# Side-chain replacements in a minibinder for an actinomycete transcriptional regulator

The target is a transcriptional regulator from Actinomycetes, possibly a single domain of it.

Target sequence: MAADEPRPAPPGAGYAANRPYFVADTLDDLHGPTSGVVHLDARLDWSGEPVYDLDDPIELAYLYEVVLREGSRHEEFARWLDRPTLIRLWPTLFLPARVRALWERTFPVLAHEAPRTAAAG

Starting binder sequence: GFEEKVKKIDTLQDFKEVARDLLDYLKENGDDKEKALEVSILILKRLKELKEAGNKEARFIKQSGYEFPMELLENDEEKRERFIKAFEYYFGN

In silico complex, binder last:
């Protein structure tokens, strides 16, 4: 039948800040969608409305933030992220410091384009 | 201060700007977890207002509005518990 009803993450029970963060095996496999309306897996988006319009820059960036924070397997990153798009968005994404550090250590290209003192803004 | 900034949140970008300002504050003020909790609860109250008003971006802010404070309050179980209770009061019971 239709997809299971989304569940809110239980407070403190297994969702929380104890979650390990993960990283893709390689950026070369990242060929996810770049436009149109997509439906993210309920496991990644517990808000109850996992629908994103990738043609809206705010929704596109938010999808990337959710996938980077909540993804746990290479296949999830490869399903949803597009390599050129990830590199372009990276400096402006709102991410936990541990996620940003993990991905930048693993893929130096992500750190290379960010100005070191830029508060570019 | 933060009360004025939170009252003006209408979009996900507005939330992100307030969150970044709070991170800057915490860096400059010794990881003041009392302020982090206070501001996080103000944001929950604002999110409730946005949801009741039918604001389409409230759903995007809700997930980050839970995850961000939980990360800020890492290793402080008492403040995390108070935040979780506030979140349940506004959104879940």
């Amino acid at each position: 039948m239709a997809a299971d009803e989304p569940r809110p993450a239980p407070p403190g029970a297994g969702y929380a800040a104890n979650r390990p963060y993960f990283v893709a095996d390689t950026l070369d496999d990242l060929h996810g969608p770049t436009s149109g309306v997509v439906h993210l897996d309920a496991r990644l988006d517990w808000s109850g409305e996992p629908v994103y319009d990738l043609d809206d820059p705010i929704e596109l960036a938010y999808l990337y933030e959710v996938v980077l924070r909540e993804g746990s397997r290479h296949e999830e990153f490869a399903r949803w992220l597009d390599r050129p798009t990830l590199i372009r968005l990276w400096p402006t994404l709102f991410l936990p410091a541990r996620v940003r550090a993990l991905w930048e250590r693993t893929f130096p290209v992500l750190a290379h384009e960010a100005p070191r003192t830029a508060a570019a803004g | 201060g933060f009360e004025e900034k939170v009252k003006k949140i209408d979009t996900l970008q507005d939330f992100k700007e307030v969150a970044r300002d709070l991170l800057d504050y915490l860096k400059e003020n010794g990881d003041d977890k009392e302020k982090a909790l206070e501001v996080s609860i103000l944001i929950l109250k604002r999110l409730k207002e946005l949801k009741e008003a039918g604001n389409k971006e409230a759903r995007f802010i809700k997930q980050s509005g839970y995850e961000f404070p939980m990360e800020l309050l890492e290793n402080d179980e008492e403040k995390r518990e108070r935040f979780i209770k506030a979140f349940e009061y506004y959104f879940g019971n």

All structures and effects on binding described here are computed, and none has been measured.

## Trial 1: F15W/S64H

Binder F15, in helix 2, packs against target F94, while S64, in helix 4, only grazes target Y62 and R69. With both replaced, computed binding goes up, and F15W/S64H becomes the baseline.

W15 keeps the F94 contact. H64 packs against target Y62 and E65 and hydrogen-bonds to E65 and R69, and binder K62 now meets target W46. Histidine's polar ring probably suits this mixed aromatic and charged patch, which serine hardly reaches.

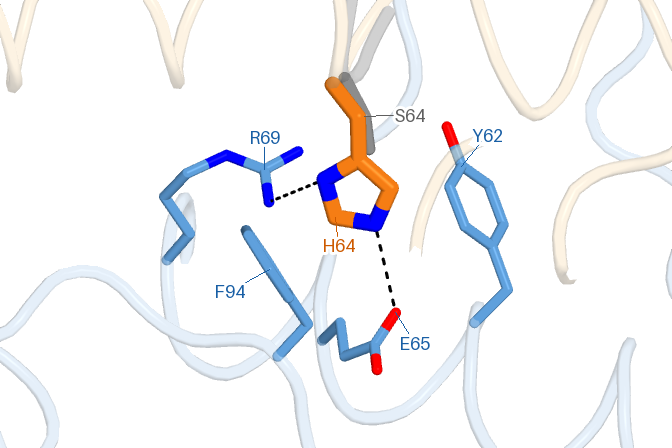
S64H near target Y62, E65, R69 and F94, with the old side chain gray, the new one orange and target residues blue. Dashes in these pictures mark polar contacts in a single prediction; the text counts only contacts that most of the models share.

## Trial 2: W15F/H64N

Binder W15 rests on target F94, and H64 bridges target E65 and R69 beside Y62. The modelled interface deteriorates, so the baseline stands.

F15 still touches F94. N64 reaches it too and keeps a hydrogen bond to R69, but gives up Y62 and E65. Binder F60 also loses its packing on target Y52 and its backbone bond to Y62, while gaining I58. Asparagine may be too small to do the ring's work.

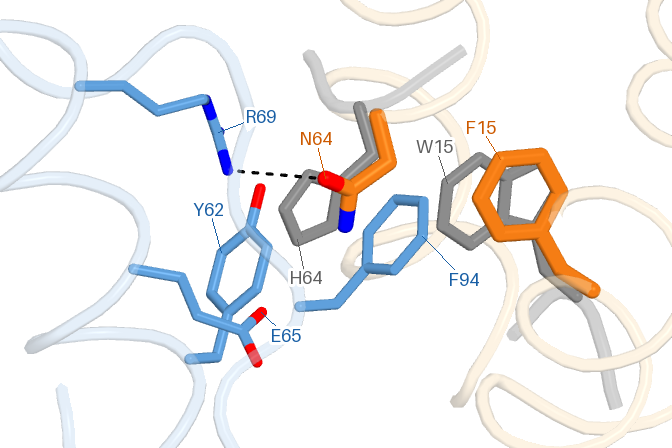
H64N and W15F with target Y62, E65, R69 and F94.

## Trial 3: W15F/Y89R

Binder W15, against target F94, again reverts to phenylalanine, this time with a replacement of Y89, a helix 5 residue without a steady target contact. The pair is predicted to be neutral and is not carried forward.

F15 packs on F94, and R89 stays clear of the target. Either aromatic seems adequate at 15, which points to position 64 as the likelier cause of the two preceding outcomes.

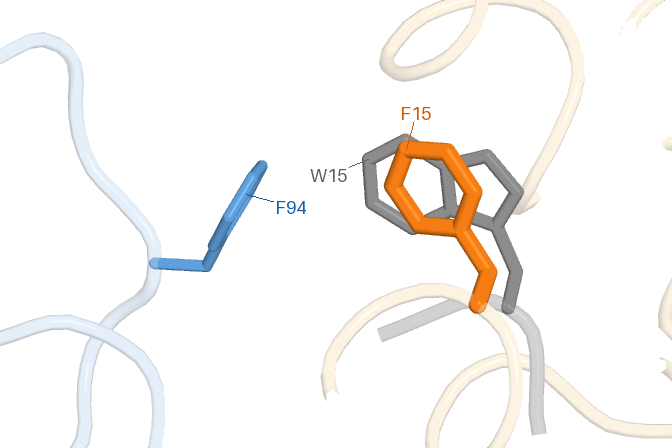
W15F beside target F94.

## Trial 4: E71A/E74Q

Binder E71, in helix 4, packs against target P96 and hydrogen-bonds to the backbone of A97. E74, in the following loop, brushes target R98. Predicted affinity is lower, and both glutamates stay.

The variant cannot be placed confidently on the target, so its contacts are unknown. Losing E71's reach and the negative charge near R98 could matter, but this is conjecture.

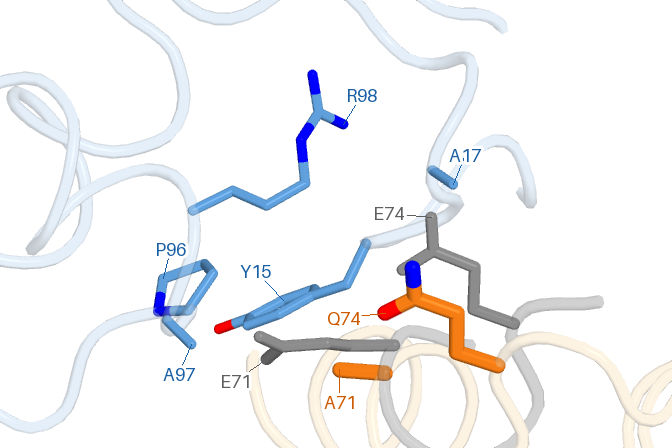
E71A and E74Q with target Y15, A17, P96, A97 and R98.

## Trial 5: Q63G/E67Q

In helix 4, binder Q63 packs on target W46 and hydrogen-bonds to E70 and the L44 backbone. Binder E67 forms a salt bridge with target R19 and packs on R69, but lies close to the like-charged E70. The modelled interaction gets stronger, making this the new baseline.

The binder shifts position. G63 makes only glancing contacts, while Q67 packs on target W46 and R69 and hydrogen-bonds to E70. Binder R59, M70 and N75 gain contacts with target S47, Y15 and N18, respectively, as K62 and F87 leave W46. The amide plausibly relieves repulsion and glycine may let the helix resettle, though their contributions cannot be separated.

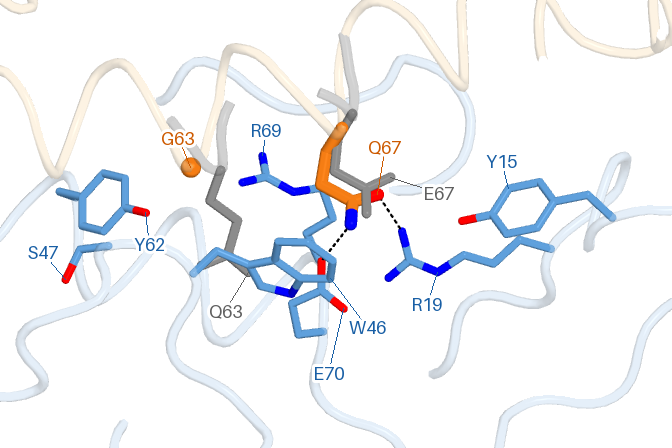
E67Q and Q63G among target Y15, R19, W46, S47, Y62, R69 and E70.

## Trial 6: E57S/R80Q

Binder E57, in helix 4, skims target I58. R80, in helix 5, packs against target Y15 and A17 and hydrogen-bonds to the A16 and A17 backbone. Computed binding goes down, and the baseline is kept.

S57 has no stable contact, and Q80 just reaches A17. Arginine's length and multiple donors probably suit the exposed backbone of this target loop better than glutamine does.

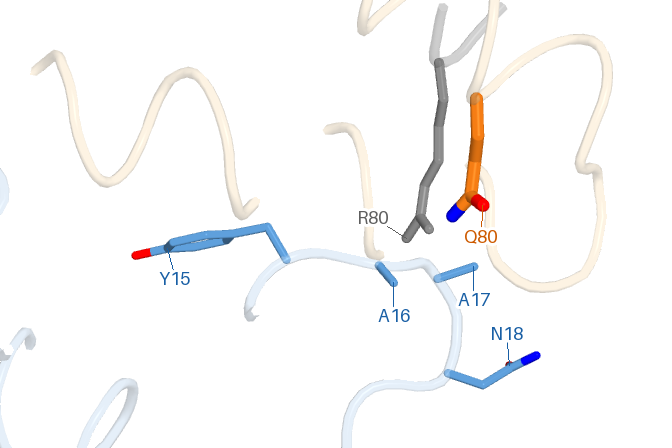
R80Q beside target Y15, A16, A17 and N18.

## Trial 7: K62M/E71F

Binder K62, in helix 4, now has no steady target contact, whereas E71 packs on target P96. Replacing them is predicted to be deleterious, so neither change is retained.

Neither M62 nor F71 engages the target. Binder R59 gains a hydrogen bond to target S47, but N75 and R80 lose theirs to target N18 and A16. A rigid ring apparently cannot reproduce glutamate's fit against P96.

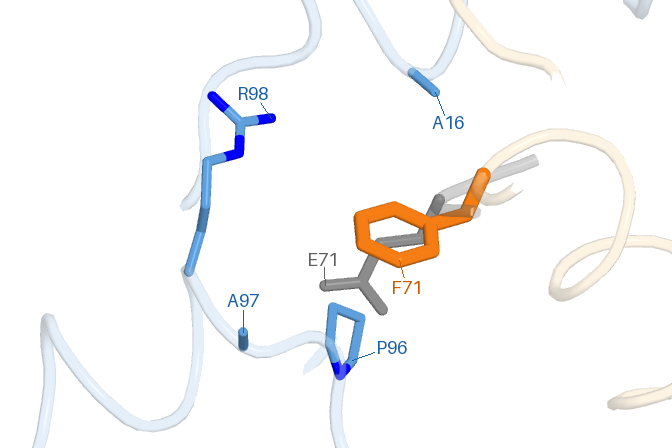
E71F with target A16, P96, A97 and R98.

## Trial 8: I41E/F60H

Binder I41, in helix 3, makes no lasting target contact. F60, in helix 4, nestles against target Y52, E59 and Y62. Predicted affinity is far lower, and the baseline holds.

H60 keeps E59 and Y62 but loses Y52. The binder moves, and its hydrogen bonds to target N18 and A16 disappear. A smaller, polar ring likely fills this tyrosine-lined site poorly. E41 does not contact the target, but its charge could also disturb the binder's own packing.

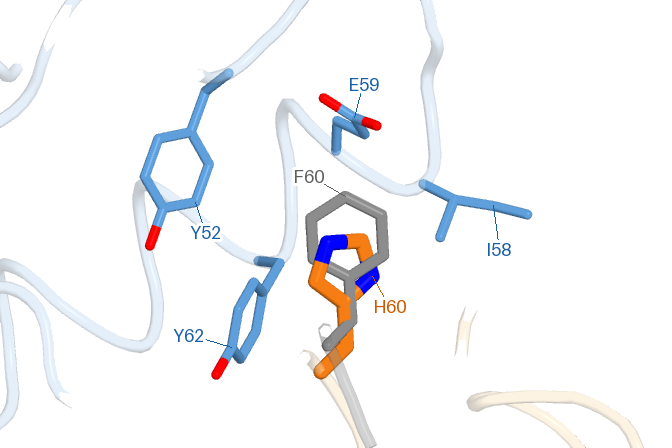
F60H among target Y52, I58, E59 and Y62.

## Trial 9: E71Y/E74Y

Binder E71 lies against target P96, and in this baseline E74 forms a salt bridge with target R98. With tyrosine at both positions, the modelled interface deteriorates sharply, and the pair is dropped.

Y71 packs on target Y21 and R69 instead of P96, and Y74 touches R98 without the charge pairing. Binder Q67, M70 and N75 lose contacts with target E70, Y15 and N18, respectively. The added bulk seems to disrupt more than it contributes.

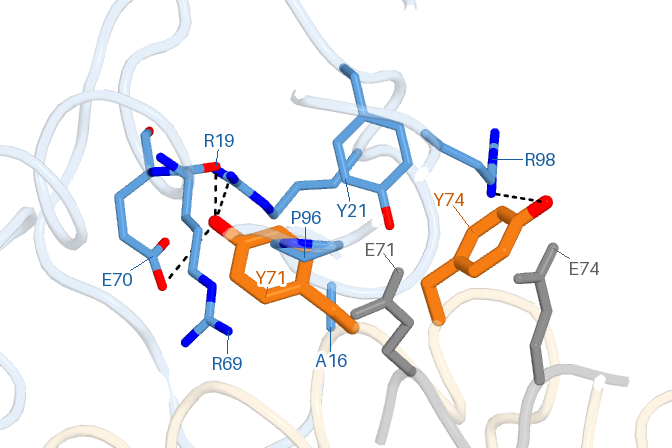
E71Y and E74Y with target A16, R19, Y21, R69, E70, P96 and R98.

## Trial 10: Q67H/E77P

Binder Q67 packs on target W46 and R69 and hydrogen-bonds to E70, while E77, in helix 5, has no steady contact. Computed binding is about unchanged, so the baseline remains.

H67 hydrogen-bonds to target Y15, W46, R69 and E70 and packs on all but E70. P77 stays off the target, and binder N75 loses its bond to target N18. Histidine looks tolerable at 67, but its richer contacts bring no net gain, perhaps because of desolvation or an offsetting cost from proline.

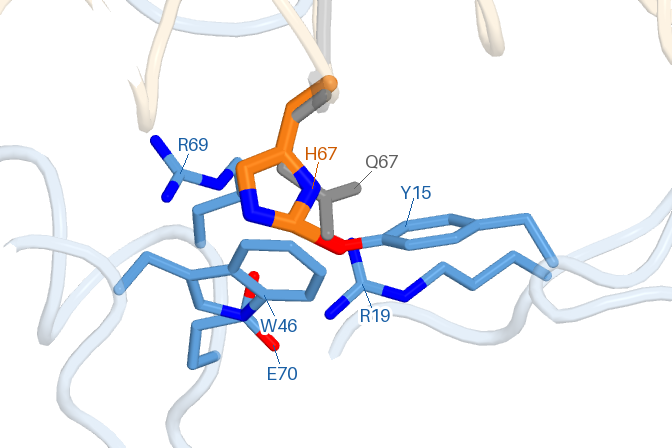
Q67H among target Y15, R19, W46, R69 and E70.

## Trial 11: Y66F/F87Y

Binder Y66, in helix 4, packs against target W46, and F87, in helix 5, no longer touches the target steadily. The exchange is predicted to be beneficial and joins the baseline.

F66 packs on both target Y15 and W46, while Y87 remains out of contact. Binder G63 gains a backbone hydrogen bond to target R69, although the Q67 bond to target E70 and the E74 salt bridge to target R98 are lost. Removing the hydroxyl may seat ring 66 more snugly, though an indirect effect of Y87 is possible.

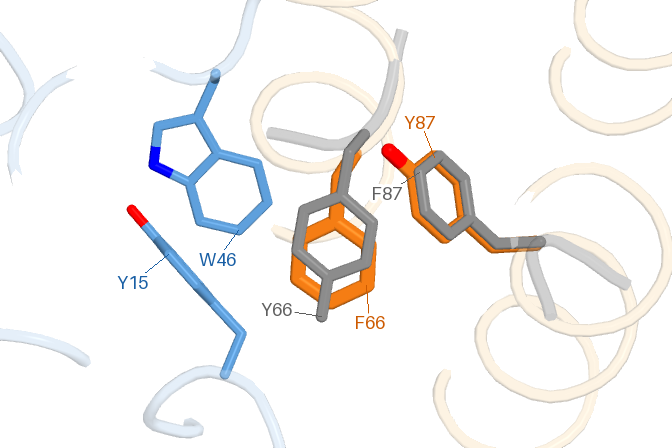
Y66F and F87Y with target Y15 and W46.

## Trial 12: D24E/N75D

Neither binder D24, in helix 2, nor the loop residue N75 holds a steady target contact in this baseline. The modelled interaction gets weaker, and both replacements are discarded.

E24 stays off the target, and D75 grazes target N18. Binder E74 regains its salt bridge to target R98, but R59 loses its bridge to target E49, and G63 and H64 lose their bonds to target R69. Those losses may account for the outcome, but local contacts do not explain how they arise.

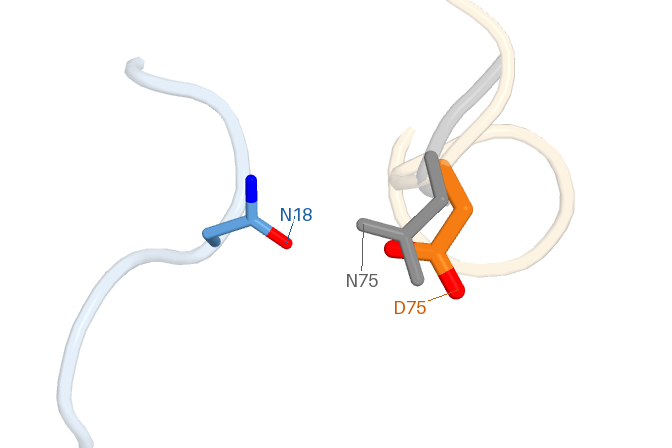
N75D near target N18.

## Trial 13: R20A/E74R

Binder R20, in helix 2, packs on target F94, and E74 lightly touches target N18 and R98. Predicted affinity is lower, leaving the baseline in place.

A20 no longer reaches the target, R74 puts positive charge beside R98, and binder E71 slips off target P96. Lost packing and charge repulsion are both plausible causes.

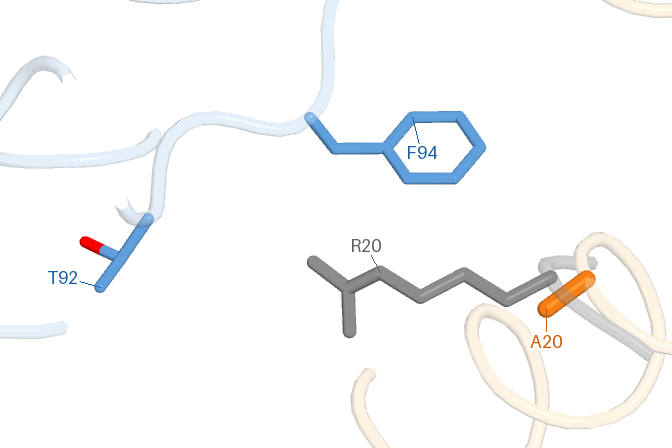
R20A near target T92 and F94.

## Trial 14: F66M/E74L

Binder F66 lies against target Y15 and W46, with E74 at the fringe of target N18 and R98. Computed binding goes down steeply, and the baseline is unchanged.

M66 has no steady contact, and binder G63 loses its bond to target R69. L74 packs on target A17, and binder R80 bonds to the target Y15 backbone, evidently without compensating. Flexible methionine probably lacks the flat face these target rings favor, although removing the charge at 74 may contribute.

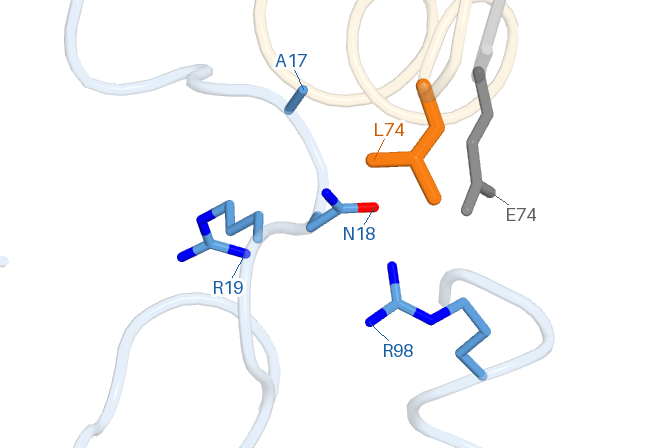
E74L with target A17, N18, R19 and R98.

## Trial 15: R20P/N75K

Binder R20 rests against target F94, whereas N75 has no stable partner. The pair is predicted to be strongly deleterious and is set aside.

Neither new residue contacts the target, and binder G63 and H64 lose their hydrogen bonds to target R69. Like alanine, proline gives up the F94 packing. It may also distort helix 2, which would fit the larger decline, though K75 is not tested alone.

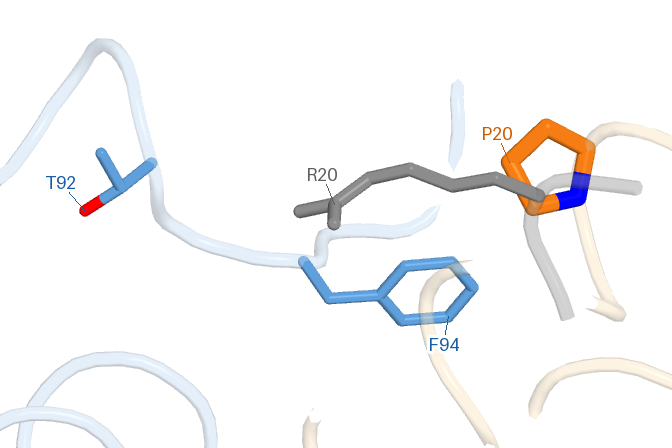
R20P near target T92 and F94.

## Trial 16: H64M/Q67D

Binder H64 packs on target Y62 and E65 and hydrogen-bonds to E65 and R69, while Q67 packs on R69. The modelled interface deteriorates, so the baseline is retained.

The binder shifts. M64 packs against target W46, Y62, E65 and R69 but forms no hydrogen bonds. D67 makes salt bridges with target R19 and R69, yet sits near target E70, as the original glutamate did. Binder F66 leaves target W46, and G63 loses its bond to R69. Lost polar pairing and renewed repulsion probably outweigh the gains.

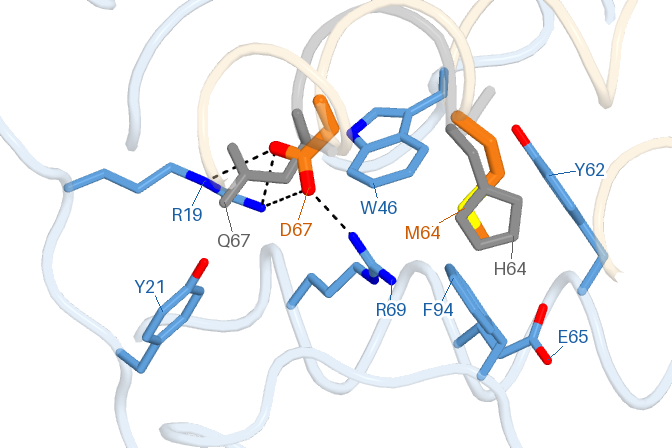
H64M and Q67D among target R19, Y21, W46, Y62, E65, R69 and F94.

## The resulting design

The best design comes from trial 11 and carries F15W/Q63G/S64H/Y66F/E67Q/F87Y. Its interface is modelled with confidence, and its predicted affinity is far higher than that of the starting binder.

Final binder sequence: GFEEKVKKIDTLQDWKEVARDLLDYLKENGDDKEKALEVSILILKRLKELKEAGNKEARFIKGHGFQFPMELLENDEEKRERFIKAYEYYFGN

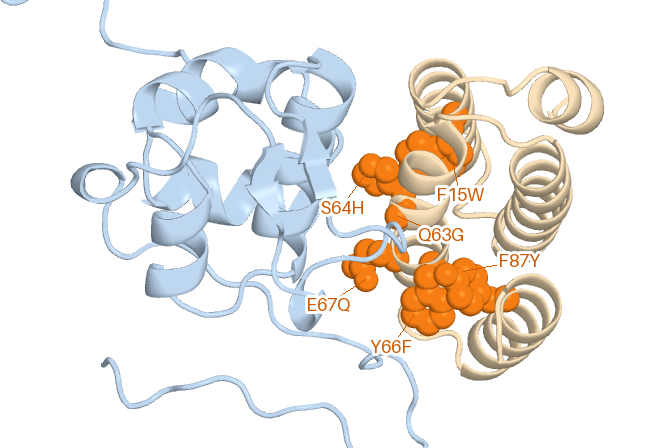
The whole final complex, with the target pale blue, the binder pale orange and side chains that differ from the start as orange spheres.

## What the predictions favor

Binder helix 4 carries most of the interface. The predictions favor phenylalanine at 60, against target Y52, I58, E59 and Y62, and at 66, against target Y15 and W46. Position 64 suits histidine, which combines ring packing with hydrogen bonds to target E65 and R69. Glycine at 63 works alongside a neutral polar residue at 67, either glutamine or apparently histidine. Binder R59, never varied, pairs with target E49 and E59.

Target F94 gathers binder residues 15, K16, A19, R20 and F68, with K16 also bridging to target E65. Either tryptophan or phenylalanine appears to serve at 15, and a long side chain seems useful at 20. At the edge, the predictions favor keeping binder E71 near target Y21 and P96, E74 near target R98, and R80 by the target's A16–A17 loop.

Features to avoid are an acid at 67 beside target E70, a positive charge facing target R98, bulky aromatics at 71 and 74, proline in helix 2, and loss of the phenylalanines at 60 and 66. Because every trial pairs replacements, these single-position preferences remain inferences.